Researcher: The target is a thioredoxin family protein from a Thermoplasmata archaeon: MEKWGAEAFQGNRLDRPGDWGICFLADWCPFCRAYVRVFKKLDGAAPFPLAIADVTDLDSPLWDSFHIDVVPTLVAFRDGKAIWRKDGERMVGLTARDLDELRKALAR

The starting nanobody, numbered sequentially along its chain, is: QVQLVESGGGLVQAGGSLRLSCAASGRTISTYAMGWFRQAPGKERDIVAAISSNGRLTYYADSVKGRFTISRDNAKNTVYLQMNSLKPEDTAVYYCNALGRRYGRDGSDISWGQGTQVTVSS

A model of the two together, with the target as the first chain:
Amino acid sequence: MEKWGAEAFQGNRLDRPGDWGICFLADWCPFCRAYVRVFKKLDGAAPFPLAIADVTDLDSPLWDSFHIDVVPTLVAFRDGKAIWRKDGERMVGLTARDLDELRKALAR
Amino acid sequence: QVQLVESGGGLVQAGGSLRLSCAASGRTISTYAMGWFRQAPGKERDIVAAISSNGRLTYYADSVKGRFTISRDNAKNTVYLQMNSLKPEDTAVYYCNALGRRYGRDGSDISWGQGTQVTVSS
């Protein structure tokens, strides 16, 4: 599973065509460390590629470009446009159910 | 090499306040996003608060939000943690460090300092 920085994006757009499931993660975040295992299990099982957007550095422009308040954050991209998003919930983060919703969003 | 020295810890009663300092020597930390971490006995080292290099963005763990304030003074090469309304569960050794692998293109990591002990009694 690839791990990308801000160079993979232009503003709030992914600089790649097609469908992508992307999870914004920071290494220092406990919920992110737990969720990466769940997210990686979907890799190869989903009908679209997955990637990690690394926001460990608070200086990353991705914090502003995507108005990230909470990590982890899960986003579905279609031809560069974010078409669905789920922010992690306080005290919970993200769950496997959120991956199911991502899959449904990109099935349309 | 960067040397990080945490200070300002101590014994304080619940409801009290402390201000921690993280001073860096050897290399400026003004270009790094920085974080405060804490580790209680038998637990992992966990993020408490983080601040971007220019101070514009901050992050707080849910357990400290509204009680702790991270700040920095880049002219003094120092990061601070103001800790108010302290609780016994805040008892830990507190550490600072840079965030992310972008802290050096030469591949060096910044070593953890000794930390500063915070003990909150009821």

Modeller: All structures and outcomes here are predicted by a model, and none is measured.

Researcher: What does L99E+G100D+R101Y do to the binder's CDR3? Leu99 packs against the target's Trp28, Gly100 grazes its Thr56, and Arg101 has no steady partner.

Modeller: It is predicted to weaken binding greatly, with no reliable pose. An acid is probably a poor replacement for leucine against an indole ring, though any of the three mutations could contribute.

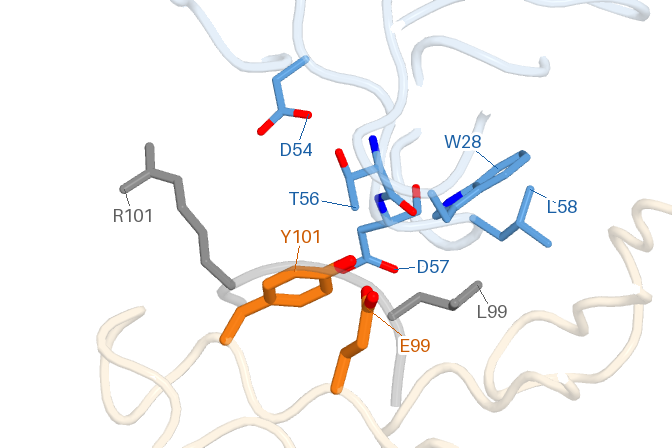
R101Y and L99E near target Trp28, Thr56 and Leu58, with old side chains gray, new ones orange and target residues blue. Each close-up shows one of several predicted models, with close polar atoms joined by dashes; the description keeps to bonds found in a majority of the models.

Researcher: And S52K+S53Y+R102H? In CDR2, Ser52 rests on the target's Leu58, and Ser53 hydrogen-bonds to its Asp59 through both backbone and side chain. Arg102 in CDR3 makes no lasting contact.

Modeller: This mutant ranks far lower and cannot be placed with confidence. Large side chains may not fit where the serines approach the target so closely.

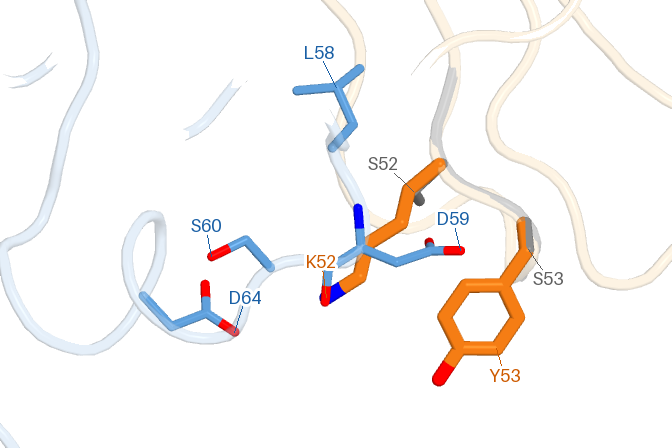
S52K and S53Y laid onto the baseline pose, beside target Leu58 and Asp59.

Researcher: What about L99R alone, replacing the leucine on the target's Trp28?

Modeller: The modelled interaction gets much weaker, and the pose becomes uncertain. Arginine can stack on tryptophan, but this site seems to prefer a compact, nonpolar side chain.

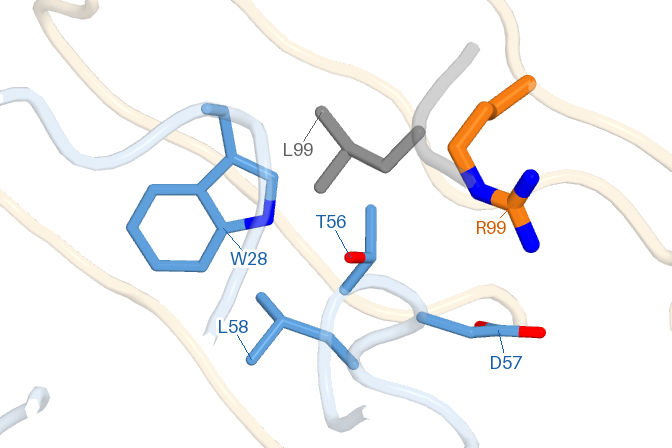
L99R near target Trp28 and Leu58.

Researcher: Y59E+L99D+G100A changes Tyr59 in CDR2 and Leu99, both lying against the target's Trp28, plus Gly100 near its Thr56. How does it fare?

Modeller: It is computed to be strongly unfavorable, with no dependable binding mode. Two hydrophobic partners of the tryptophan become acids, which are probably costly to bury. Their separate effects are unknown.

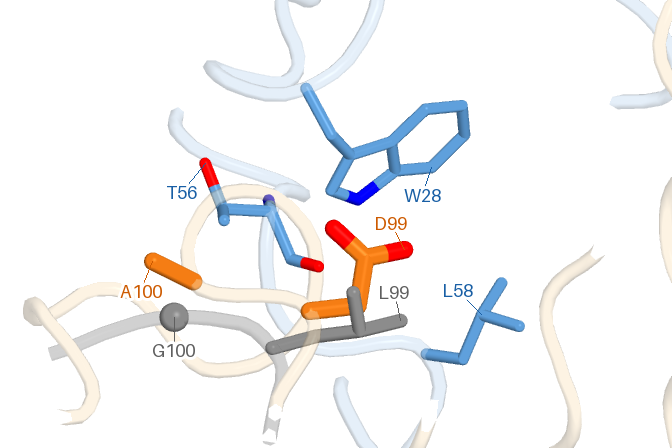
L99D and G100A near target Trp28 and Thr56.

Researcher: Take S53E+N54L+L99Q. Ser53 bonds to the target's Asp59, its CDR2 neighbor Asn54 brushes the same residue, and Leu99 meets the target's Trp28.

Modeller: This mutant ranks lower, and its placement is unclear. Glutamate may repel the aspartate, and glutamine makes the tryptophan's partner polar. Either could matter.

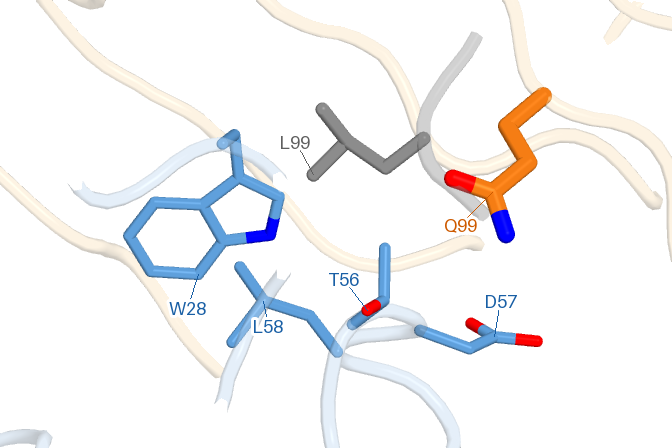
L99Q near target Trp28 and Leu58.

Researcher: What happens with A50L+L57W+L99T? In CDR2, Ala50 just reaches the target's Leu58 and Leu57 leans on its Trp63, while Leu99 sits on its Trp28.

Modeller: By the model, it is much less likely to bind, and no convincing pose emerges. The added bulk may crowd CDR2, while threonine offers the target's Trp28 less nonpolar surface.

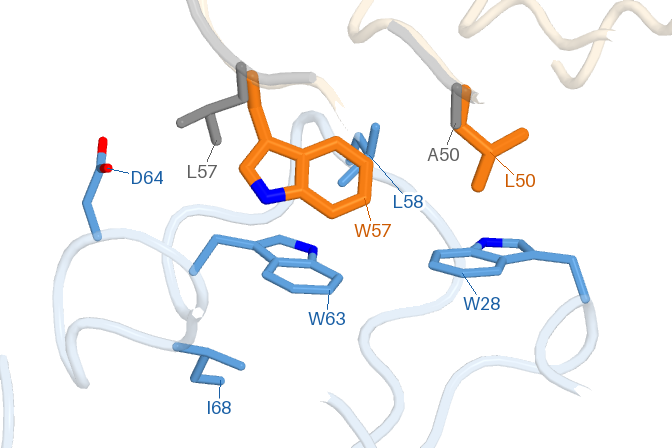
L57W and A50L near target Leu58, Trp63 and Asp64.

Researcher: And S52K+S53Y+L99I? The old residues contact the target's Leu58, Asp59 and Trp28, respectively.

Modeller: It ranks about level with the starting design, which remains the baseline. The pose is different, however: Lys52 touches the target's Val92, Tyr53 its Met91, and Ile99 its Trp28 and Pro30. Keeping a branched hydrocarbon at 99 may help, but the result doesn't show that lysine and tyrosine fit the serines' original sites.

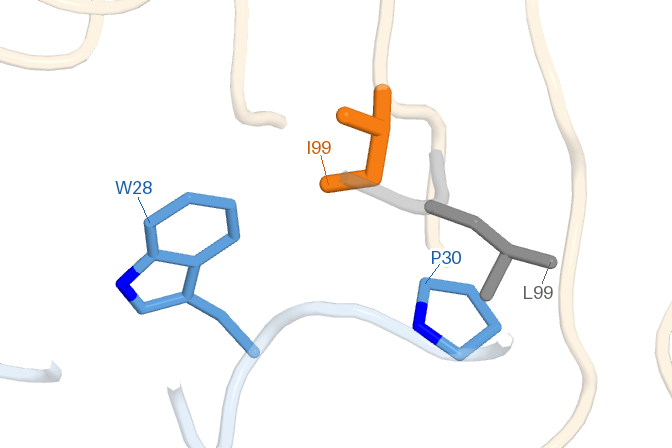
L99I beside target Trp28 and Pro30, with the old binder laid onto the new pose.

Researcher: L99A shortens the side chain that meets the target's Trp28. What is the prediction?

Modeller: Binding is predicted to weaken sharply, leaving no trustworthy pose. Alanine adds no charge, so the position probably needs hydrophobic bulk to reach the ring.

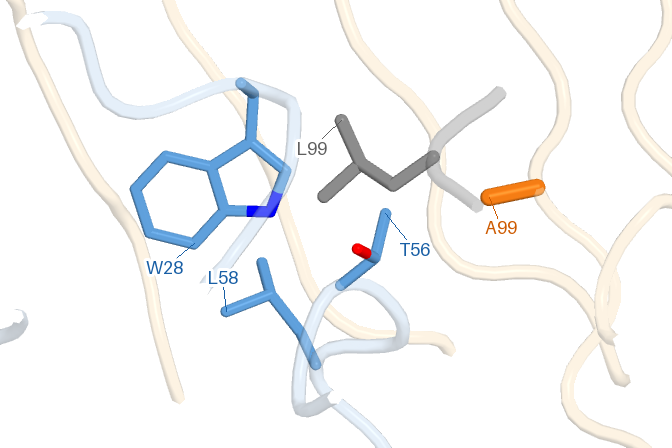
L99A near target Trp28 and Leu58.

Researcher: How about L57Y, where the leucine touches the target's Trp63?

Modeller: The modelled interaction gets weaker, and the pose is in doubt. Pairing two aromatic rings can be favorable, but a rigid tyrosine may not fit the space here.

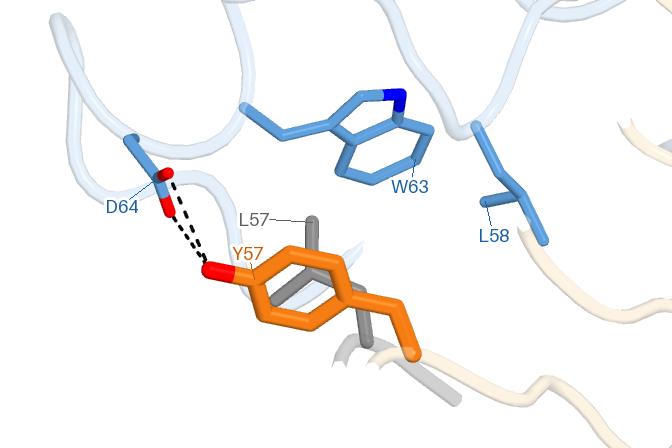
L57Y near target Trp63 and Asp64.

Researcher: What does S53D do in place of the serine bonded to the target's Asp59?

Modeller: It is computed to be highly unfavorable, with no settled pose. A hydroxyl can donate a hydrogen bond to that carboxylate, whereas a second carboxylate probably repels it.

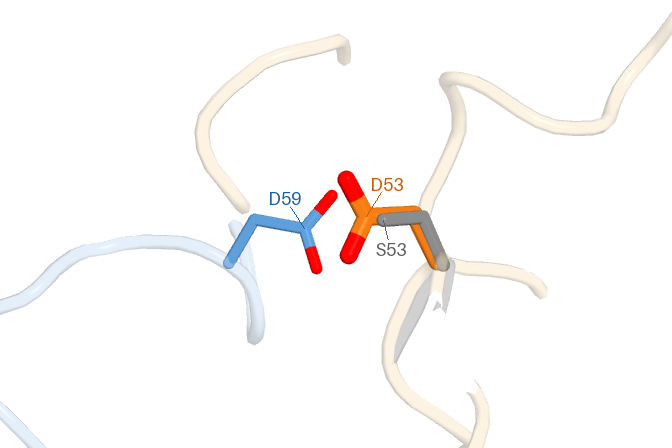
S53D beside target Asp59.

Researcher: And L57R, again at the leucine against the target's Trp63?

Modeller: It is predicted to strengthen binding and becomes the baseline. Arg57 keeps the contact with the target's Trp63, adds one with Leu58, and forms a salt bridge with Asp64, which the binder's Arg56 gives up. The likely advantage is that one flexible side chain both packs along its length and pairs its charged tip, which tyrosine cannot do.

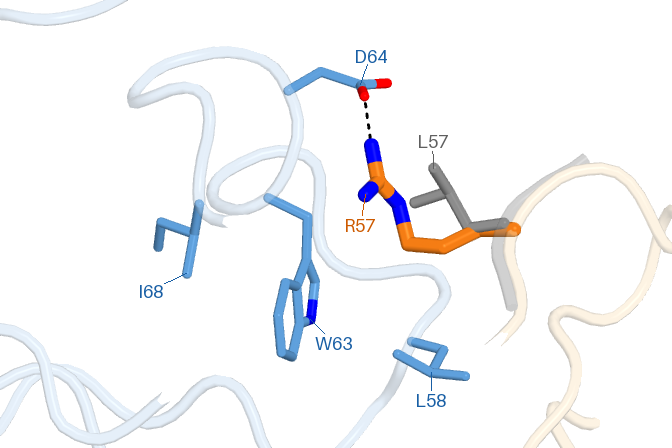
L57R among target Leu58, Trp63 and Asp64.

Researcher: What about A33S+G100L+G104R? Ala33 in CDR1 packs against the target's Leu58, Gly100 skims its Thr56 and Asp57, and Gly104 in CDR3 has no regular contact.

Modeller: This mutant ranks higher, so all three mutations are carried forward. Ser33 still touches the target's Leu58 and now hydrogen-bonds to that residue's backbone and to Asp57. Leu100 only grazes the target's Thr56, and Arg104 finds no partner. The small added hydroxyl is the most plausible explanation, although no mutant isolates it.

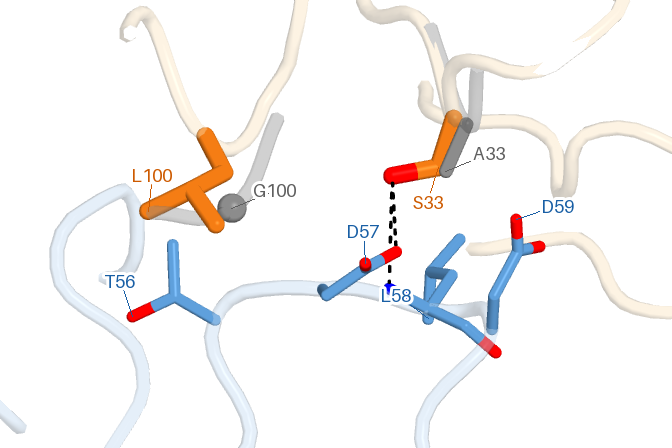
A33S and G100L near target Thr56, Asp57 and Leu58.

Researcher: Consider S52T+S53T+L99P. The serines meet the target's Leu58 and Asp59, and Leu99 now touches both its Trp28 and Leu58.

Modeller: The modelled interaction gets far weaker, with no clear placement. Threonine keeps each hydroxyl but adds a branch that may crowd the site. Proline shortens the reach of position 99 and could also distort the backbone.

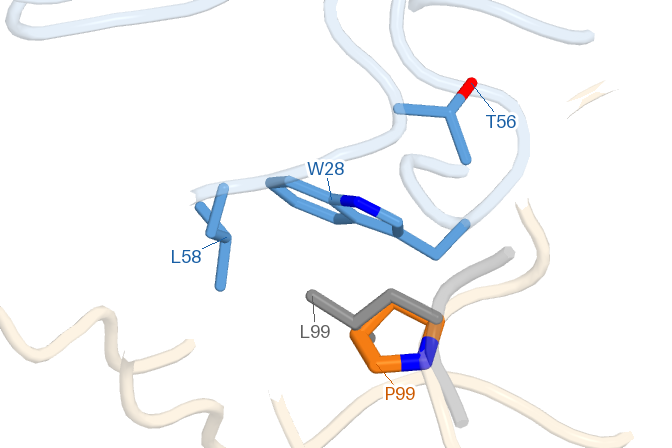
L99P near target Trp28 and Leu58.

Researcher: And S52V by itself, at the serine against the target's Leu58?

Modeller: It ranks much lower and has no reliable pose. A leucine neighbor might seem to invite valine, but the spot probably needs serine's small size, its hydroxyl, or both.

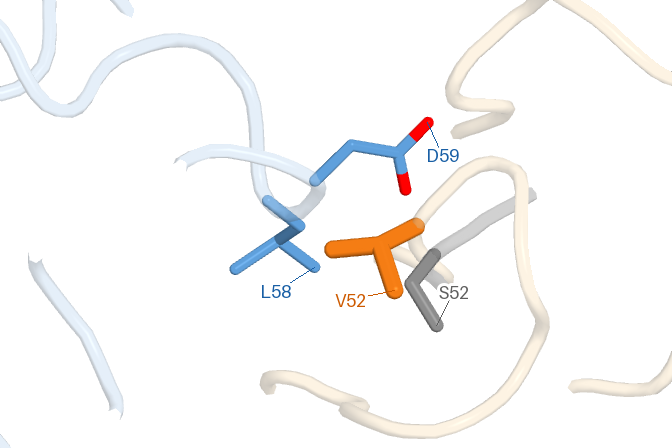
S52V beside target Leu58 and Asp59.

Researcher: R102S+D106E+G107D changes three CDR3 residues with no steady hold on the target. Does that matter?

Modeller: Predicted binding is essentially unchanged, and the baseline stays. Ser102 lightly touches the target's Lys3, Asp27 and Asp54, while the new acids contact nothing consistently. The binder's Arg101 gains a salt bridge with the target's Glu7 and packs on its Asp54, yet these additions bring no clear benefit.

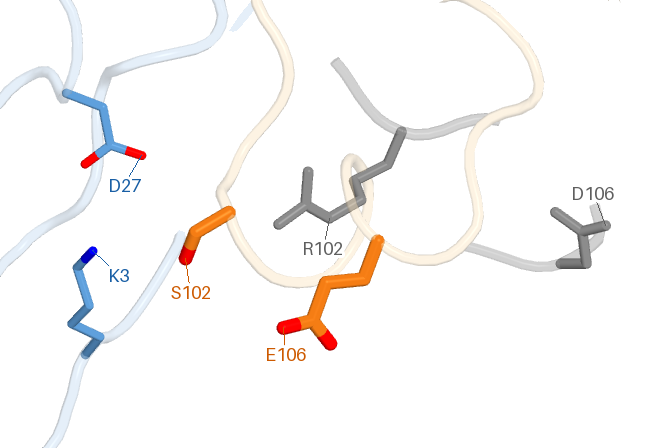
R102S and D106E with target Lys3 and Asp27, the old binder laid onto the new pose.

Researcher: What about R101E+R102A+R105Q? None of these CDR3 arginines touches the target steadily.

Modeller: The mutant is more likely to bind, by the model, and becomes the baseline. The new side chains make no steady contacts either, but their neighbors do. Leu100 now packs on the target's Asp57, and Tyr103 on its Asp27 and Trp28, while Ser33 loses its bond to the target's Leu58 backbone. Removing clustered positive charge may let the loop settle against the target, though no single mutation can be credited.

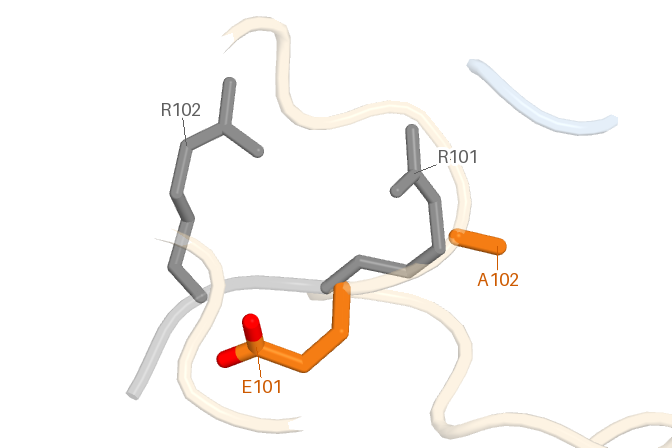
R101E and R102A, with no target residue close enough to be drawn.

Researcher: How does S52V+L99K+L100G fare? Ser52 touches the target's Leu58, Leu99 its Trp28 and Leu58, and Leu100 its Thr56 and Asp57.

Modeller: It is predicted to weaken binding severely, and the pose is unresolved. S52V was already unfavorable alone, and losing both leucines probably strips away much of CDR3's packing as well.

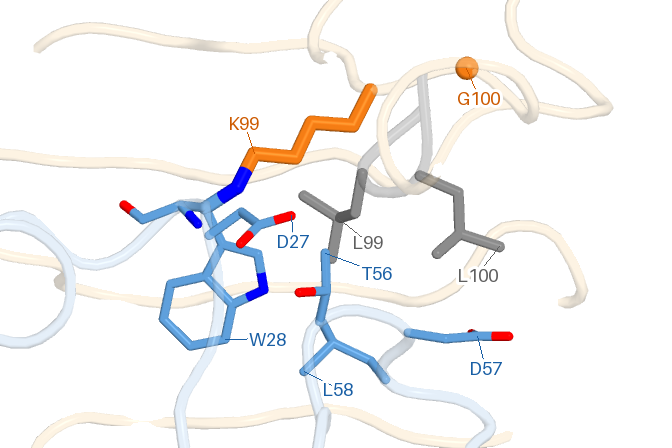
L99K and L100G near target Trp28, Thr56, Asp57 and Leu58.

Researcher: And A50R+S52R+S53H? Ala50 lightly contacts the target's Leu58, Ser52 packs against it, and Ser53 bonds to its Asp59.

Modeller: That combination is computed to be very unfavorable, without a credible pose. Positive charge might suit the nearby aspartates, but three large side chains probably cannot fit where small ones sat.

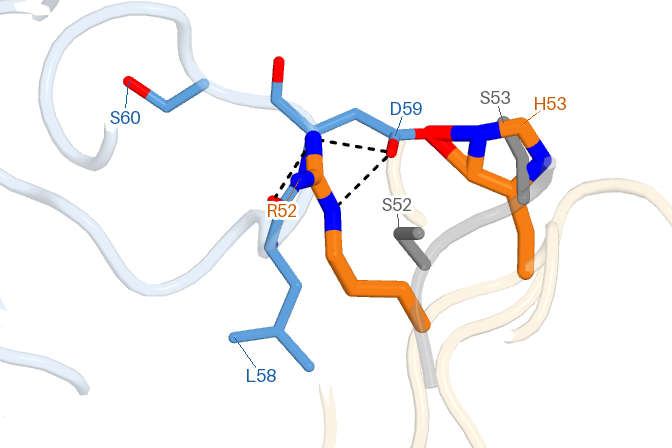
S52R and S53H near target Leu58, Asp59 and Ser60.

Researcher: What does Y103H do? This CDR3 tyrosine packs against the target's Asp27, Trp28 and Arg33, and hydrogen-bonds to that arginine.

Modeller: It ranks about the same and is not carried forward. His103 keeps all those contacts, suggesting that either polar ring can serve. Ser33 regains its bond to the target's Leu58 backbone and framework Phe37 reaches the target's Trp28, without a clear overall gain.

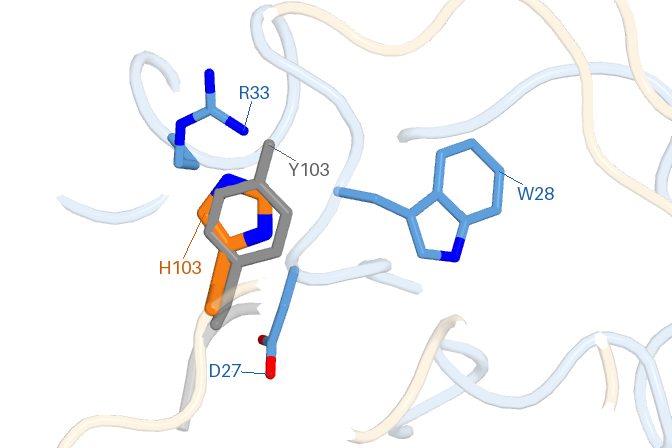
Y103H beside target Asp27, Trp28 and Arg33.

Researcher: Which design is best overall?

Modeller: The one carrying A33S+L57R+G100L+R101E+R102A+G104R+R105Q. It ranks far higher than the start, and its interface is predicted with confidence. Its sequence is: QVQLVESGGGLVQAGGSLRLSCAASGRTISTYSMGWFRQAPGKERDIVAAISSNGRRTYYADSVKGRFTISRDNAKNTVYLQMNSLKPEDTAVYYCNALLEAYRQDGSDISWGQGTQVTVSS

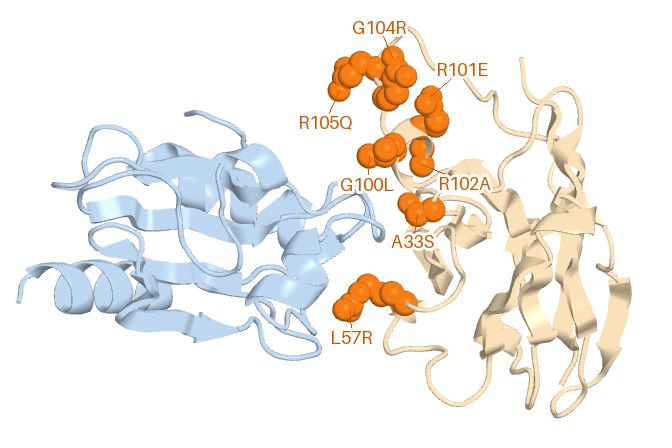
The final complex, with the target pale blue, the binder pale orange and side chains that differ from the start as orange spheres.

Researcher: What does this target want from a binder?

Modeller: The predictions favor hydrophobic cover for the target's Trp28, supplied by Leu99, Tyr59 and framework Ile47. Position 99 appears to need a sizeable nonpolar side chain: arginine and alanine are each unfavorable there, and isoleucine holds level only alongside other mutations in a different pose.

Along the target's Asp57, Leu58 and Asp59, they favor small hydroxyl-bearing residues: Ser33, Ser52 and Ser53. Arginine at 57 suits the target's Trp63 and Asp64 by combining packing with a salt bridge. In CDR3, Leu100 lies against the target's Thr56 and Asp57, and tyrosine or histidine at 103 meets its Asp27, Trp28 and Arg33. Framework Asp62 adds a hydrogen bond to the backbone of the target's Met91.

In this pose, the predictions argue against charge or lost bulk at 99, larger or branched residues at 52, an acid at 53 and tyrosine at 57. More tentatively, they favor fewer arginines at 101, 102 and 105, where side chains seem to matter through their effect on the loop.